Side-chain replacements in a minibinder against a methyltransferase DNA binding domain

An arginine on a target helix stood out in the modelled binding site, offering a charged tip for polar partners and a long stem for nonpolar ones. The target was the methylated-DNA-[protein]-cysteine S-methyltransferase DNA binding domain-containing protein from Micromonosporaceae, and the binder was a 66-residue minibinder. All structures and outcomes were computed, and none was confirmed by experiment.

Target sequence: MTTTRRAVVTASRTRLFCVVTAATPASPPILWPAVTPDEYVEAVLELVERIPPGQAMSYGAVADALAERSGRASARLVGAIMSRHGSGVPWHRVVNASGGMPPALAAEARARWLAEGTPLRQDRVDMRAAGWWPGEGM

Starting binder: QISLEEILKMENFSDDELKEMMKRLKEEGKISERVYQQFLQALWVAKEEGDDGKETFVIILSIILN

Computed backbone of the complex, before any changes:
Amino acid sequence: MTTTRRAVVTASRTRLFCVVTAATPASPPILWPAVTPDEYVEAVLELVERIPPGQAMSYGAVADALAERSGRASARLVGAIMSRHGSGVPWHRVVNASGGMPPALAAEARARWLAEGTPLRQDRVDMRAAGWWPGEGM
Amino acid sequence: QISLEEILKMENFSDDELKEMMKRLKEEGKISERVYQQFLQALWVAKEEGDDGKETFVIILSIILN
Repeated sequence: MTTTRRAVVTASRTRLFCVVTAATPASPPILWPAVTPDEYVEAVLELVERIPPGQAMSYGAVADALAERSGRASARLVGAIMSRHGSGVPWHRVVNASGGMPPALAAEARARWLAEGTPLRQDRVDMRAAGWWPGEGM
Repeated sequence: QISLEEILKMENFSDDELKEMMKRLKEEGKISERVYQQFLQALWVAKEEGDDGKETFVIILSIILN
């Protein structure tokens, strides 16, 4: 039976790919997960806003937290989103898995970590002590 | 703004070649210093998080440049 191959959501600016209906998509786009690009950006920023002061998530943990709703996600995509759109959220609370920050941001991030009492190890966030996961809380 | 087609042509460049090209675009006034720094930050995350695949690179450029 081949009745499910052609379900396509057509929208001028927002296209939901492959997941709007139960239909199997012909080919998923390389660029975006199951939600629109704008919806994924907003989801990342909203999650980052929820990270408490003194705590942190890695880029990969942010991607993992959103993966069930979004389909495909990557730490690198989160990084690009934070770079382009992250200035209005607590961007210093998103770090790499070793607790590091891009060099250009490191000094400002350290000032914010110190102000929030973030556990540090040398010049990095101590992720074992500061790591946060958005648990069952909404 | 740089078109998506132009971005796709860039996917075969090395990181060093891309940095030089993006720096040249900045010097020519086609992108701002802020956009150039955003590109450098996104590239850092991509390198630190492993795989430097062509698909990830296109995503980075699409987000930073558009």

That arginine, target R76, initially met binder A46, D51 and T56. Along the binder's third helix, W44 lay against target N96 and G100 through P103, and V45 against target Y59 and G79. Each candidate was made from the parent, the best design up to that point, and compared with it.

The first candidate was L4E+T56D. Binder L4, in the first helix, had no stable target contact, while the loop residue T56 hydrogen-bonded to target R76. Carrying both replacements, the binder formed a stronger predicted interaction than the parent, and both were kept. The binder shifted, its D56 bonded to target S74, and its D15 formed a salt bridge with target R76. Added negative charge may have suited this arginine-rich site, although E4 made no lasting contact and neither replacement was tested alone.

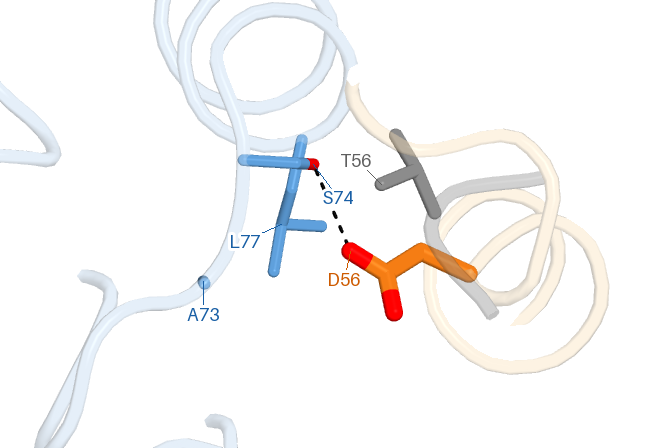
T56D near target S74 and L77, with the old binder laid onto the new pose, the old side chain gray, the new one orange and target residues blue. Only one of the repeated predictions is pictured each time, with dashes for its possible hydrogen bonds; the description keeps to bonds found in a majority of the models.

E4M put methionine in place of that noncontacting glutamate. Introduced into this binder, it was a setback for predicted binding and was dropped. M4 only grazed target R13, while binder D52 lost a salt bridge to target R72 and a backbone hydrogen bond to R76. The local contacts did not explain those distant losses.

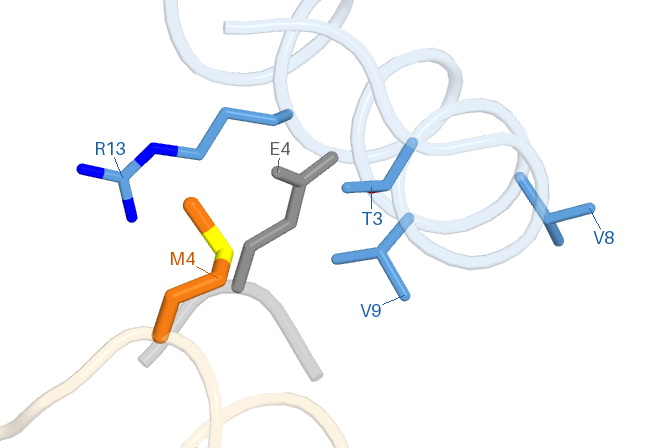
E4M near target T3, V8, V9 and R13.

A42F enlarged a third-helix alanine that rested on target A80. The change helped predicted binding and entered the parent. F42 reached both target R76 and A80, and in a shifted pose binder Q41 met target L105 and binder E49 met target Y59. The ring probably filled space beside the arginine, outweighing lost polar contacts such as the binder's D15 salt bridge.

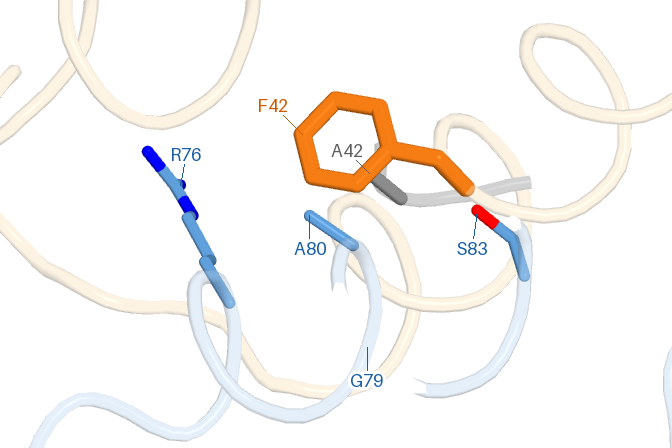
A42F beside target R76, G79, A80 and S83.

Q38V+E49D altered two more third-helix residues: Q38 lay against target S83 and R84, and E49 against target Y59 and A75. The sequence containing them was predicted to bind far more loosely and was discarded. It could not be placed reliably on the target. Valine and aspartate both shorten the reach of these positions and favor helices less, so either could have contributed.

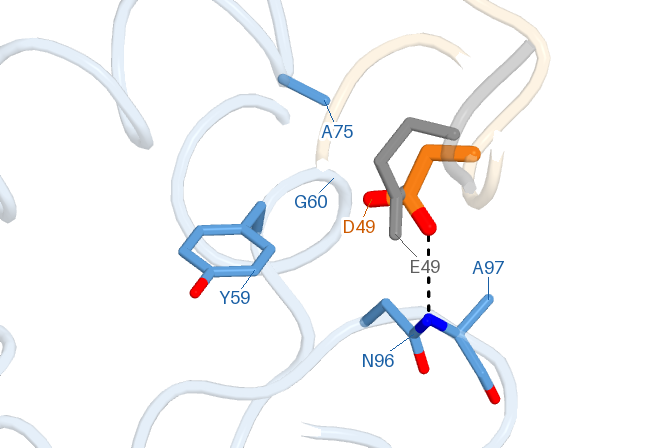
E49D with target Y59, A75, N96 and A97.

I59L moved the branch point of a fourth-helix side chain that only brushed target L77. Against the parent, it was predicted to give a better binder, and it was retained. L59 settled against target P37 and L77, suggesting that branching farther from the backbone brought its methyl groups closer to this nonpolar patch.

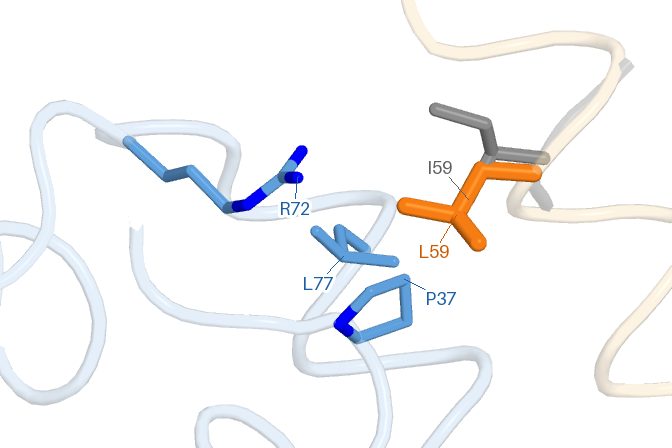
I59L beside target P37, R72 and L77.

G50I+I60R replaced a loop glycine whose backbone bonded to target R76 and a fourth-helix isoleucine that covered target R76, L77 and A80. With this pair, the modelled interaction was far weaker than that of the parent, which stayed in place. No dependable binding arrangement emerged. Isoleucine may have strained the loop, or arginine may have brought an unwelcome charge onto a nonpolar surface beside target R76.

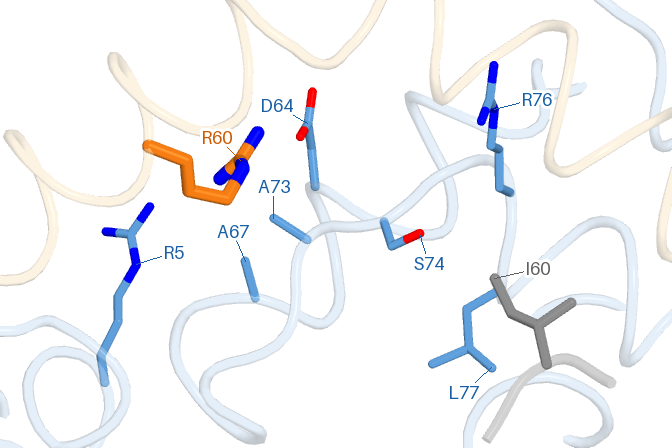
I60R near target S74, R76 and L77, with the candidate laid onto the earlier design's pose.

E49Y+I60Y placed tyrosines where the glutamate had met target Y59 and A75 and the isoleucine had met target R76, L77 and A80. The pair was a large setback for predicted binding and was not kept. The binder's position became uncertain. Either ring may have been too bulky, and the glutamate's charge was also gone.

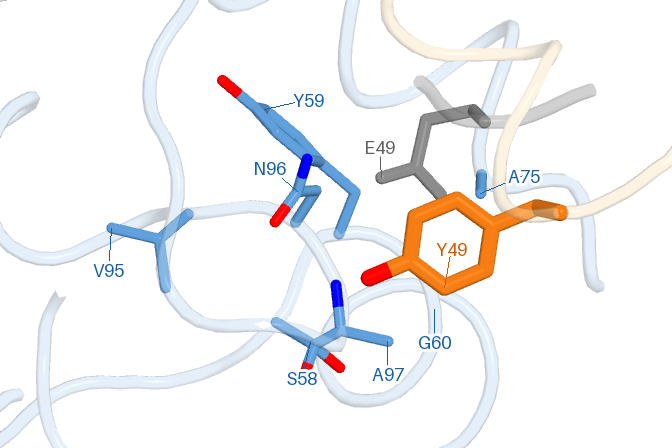
E49Y with target Y59, A75, N96 and A97.

V45Q+E49W changed both third-helix residues resting on target Y59, with V45 also touching target G79 and E49 target A75. The change hurt predicted binding severely and was rejected. The complex was too uncertain for contacts to be assigned. A polar amide in the valine's nonpolar place and a large indole in the glutamate's were both plausible causes.

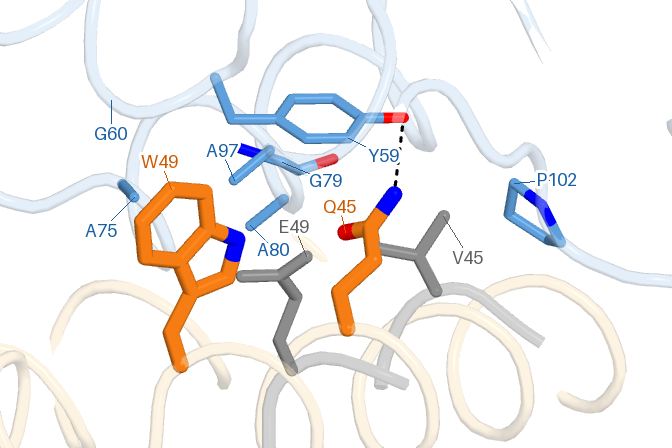
V45Q+E49W near target Y59, A75, G79 and P102.

E49D was then made alone, shortening the side chain on target Y59 and A75 by one methylene while preserving its charge. This sequence bound far more loosely in the prediction, so glutamate stayed. D49 still touched target A75 but no longer reached Y59, and binder F42 came away from target A80. Negative charge was apparently insufficient without the glutamate's length.

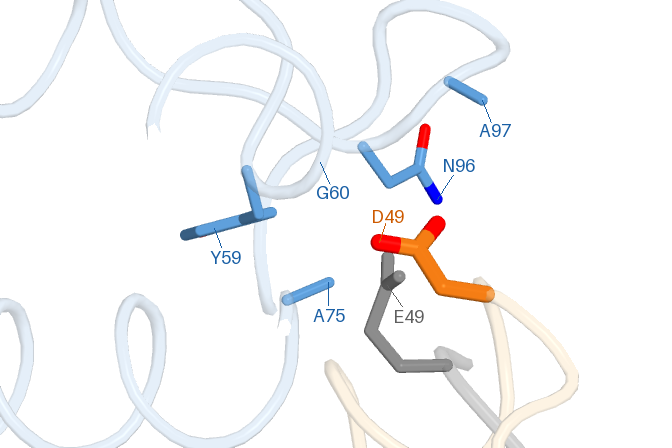
E49D beside target Y59, G60, A75, N96 and A97.

F42L+W44Q removed two aromatic rings from the third helix, one on target R76 and A80, the other across target N96 and G100 through P103. The pair was predicted to leave a far poorer binder than the parent and was set aside. No reliable pose was found. The loss of broad packing surfaces was the likely cause, though the share of each ring was unknown.

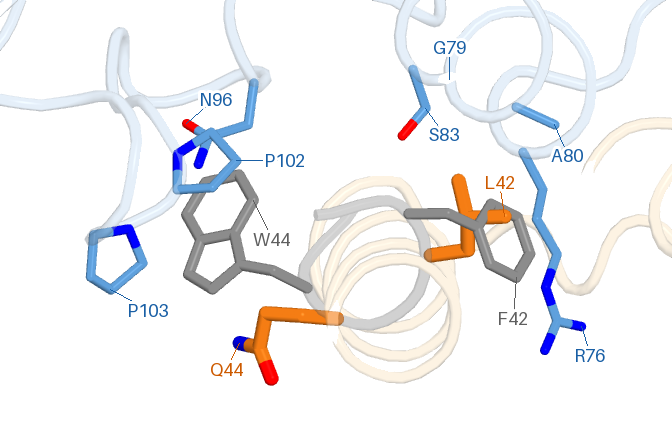
F42L+W44Q with target R76, A80, N96, P102 and P103.

E49K reversed the charge of the binder residue lying on target Y59 and A75. Carrying lysine, the binder formed a much weaker predicted interaction, and the parent stood. K49 made no stable contact, binder F42 lost target A80, and binder E48 lost its hydrogen bond to target N96. Taken with the aspartate result, this suggested that the position needed both reach and an acidic tip.

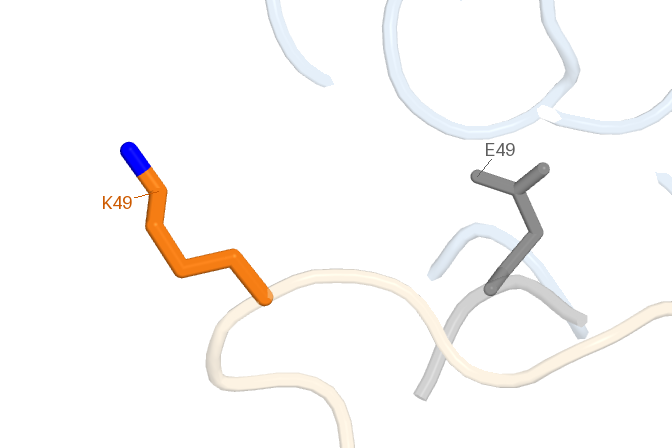
E49K, with the old binder laid onto the new pose and no target residue near enough to draw.

V45M+I60R lengthened the valine on target Y59 and G79 and put a charge in place of the isoleucine on target R76, L77 and A80. Together they were a major setback for computed binding and were dropped. The binder had no trustworthy placement. Both candidates containing I60R had fared this way, which cast suspicion on the arginine without clearing the methionine.

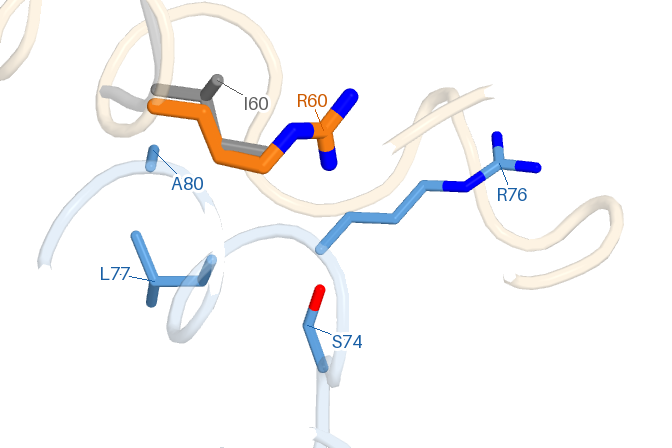
I60R beside target S74, R76, L77 and A80.

E48I replaced a third-helix glutamate that leaned on target N96 and hydrogen-bonded to it. The change greatly hurt predicted binding and was not carried forward. I48 still touched N96, but its hydrocarbon side chain could not bond to the amide. The polar interaction therefore appeared to matter more than contact alone.

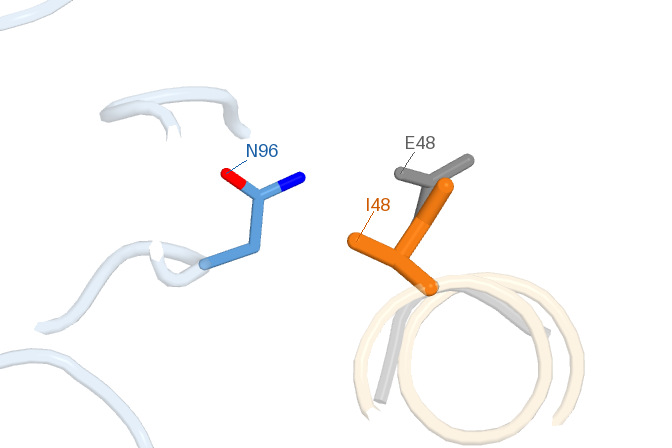
E48I beside target N96.

D52E lengthened a loop aspartate that bonded to the backbone of target A75 and lay against R76. The resulting sequence was predicted to bind more loosely, and aspartate was retained. E52 lost the hydrogen bond and scarcely reached R76. The extra methylene probably carried the carboxylate past the backbone group that had held it.

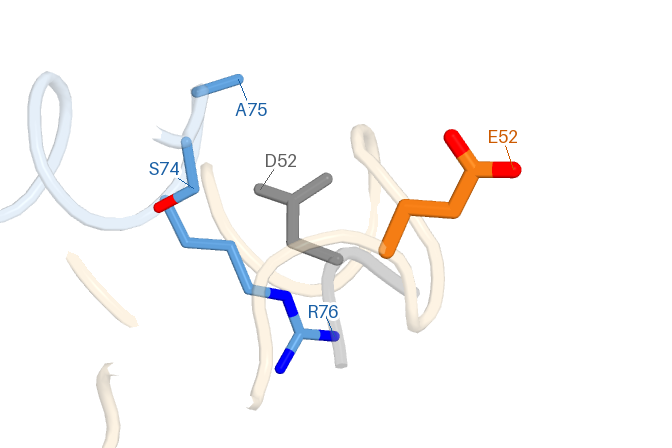
D52E beside target S74, A75 and R76.

E48I+L59M changed the glutamate bonded to target N96 together with the leucine on target P37 and L77. Against the parent, the pair was predicted to give a poorer binder, and neither was kept. I48 again lacked the hydrogen bond, while M59 held the leucine's contacts and added target R72. The loss was smaller than with E48I alone, so methionine may have partly compensated.

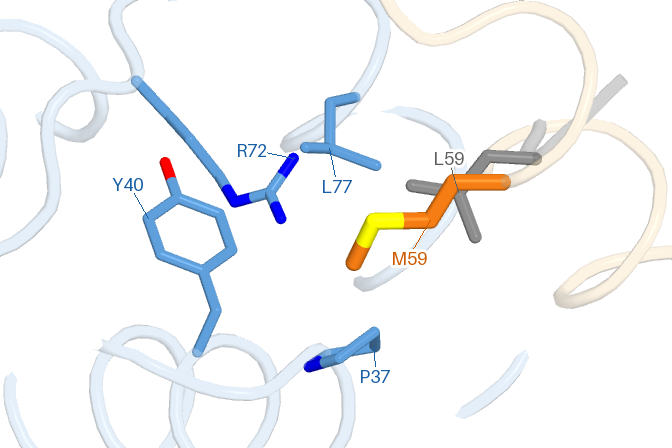
L59M with target P37, Y40, R72 and L77.

Q38R+F57N replaced a glutamine that hydrogen-bonded to target R84 and, through its backbone, to S83, along with a fourth-helix phenylalanine that had no stable target contact. Carrying both, the binder formed a far stronger predicted interaction and became the parent. R38 kept the backbone bond and lay along target S83 and R84, despite the like charge of R84, while N57 just brushed target R76. Binder D15 regained its salt bridge with R76, and the backbone of binder N66 bonded to R84, although binder D56 lost a salt bridge to target R72. The gain may have come from this wider adjustment and could not be assigned to either replacement.

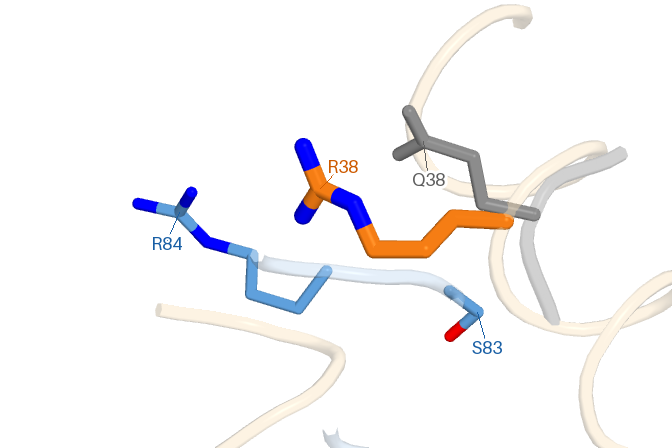
Q38R beside target S83 and R84, with the old binder laid onto the new pose.

R38H+V58W exchanged the arginine on target S83 and R84 and a fourth-helix valine with no lasting target contact. Introduced together, they were a setback for predicted binding and were discarded. The pose shifted, H38 added a hydrogen bond to the backbone of target S83, and W58 found no stable partner on the target. These contacts did not explain the decline.

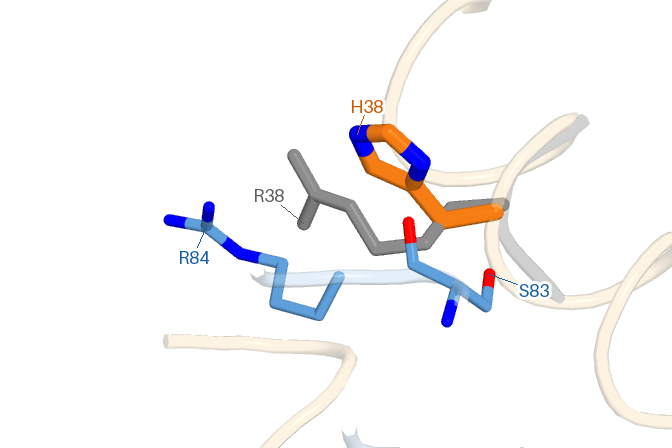
R38H beside target S83 and R84.

V45Y+L59W put large aromatics in place of the valine on target Y59 and G79 and the leucine on target P37 and L77. The change hurt predicted binding badly, and the parent was kept. Binder Y45 bonded to target Y59 and reached P102, and binder W59 added target Y40 and R72. However, binder E49 lost its contact with target Y59 and its hydrogen bond to the A97 backbone. The added bulk may have displaced interactions worth more than those it made.

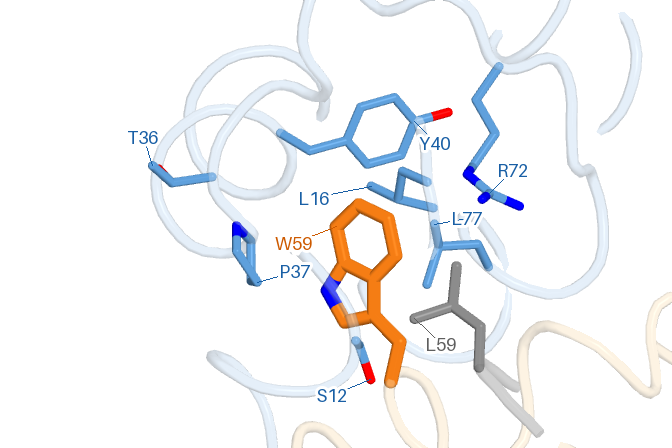
L59W with target P37, Y40, R72 and L77.

The best design overall carried L4E+Q38R+A42F+T56D+F57N+I59L and was predicted to bind far better than the starting binder, with a confidently modelled interface.

Final binder: QISEEEILKMENFSDDELKEMMKRLKEEGKISERVYQRFLQFLWVAKEEGDDGKEDNVLILSIILN

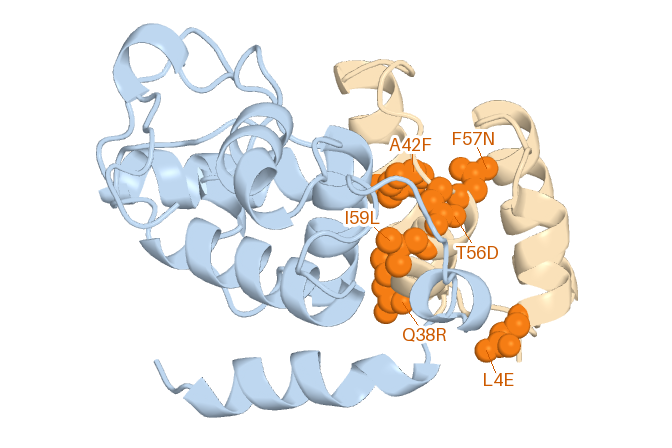
The final complex, with the target pale blue, the binder pale orange and side chains that differ from the start as orange spheres.

The predictions favored a binder whose third and fourth helices laid nonpolar side chains over the target helix around R76, L77 and A80. Phenylalanine at binder position 42 and leucine at 59 each helped as single replacements, and methionine at 59 remained a possibility. Binder W44 on the target's G100 to P103 stretch, V45 on target Y59, and I60, I63 and I64 around target A80 completed this surface. Candidates with a smaller polar residue at 44, or larger or more polar residues at 45 or 60, did much worse, although each carried two replacements.

Around that surface, the predictions favored acidic residues of particular lengths: glutamate at binder position 48 for target N96, glutamate at 49 for target Y59 and A97, and aspartate at 52. Glutamate was also preferred to methionine at binder position 4, while D56 was supported only together with E4, and R38 only together with N57. The changes to avoid were shortening E49 or reversing its charge, making E48 nonpolar, lengthening D52, and adding bulk that gained contacts at the expense of those made by E49.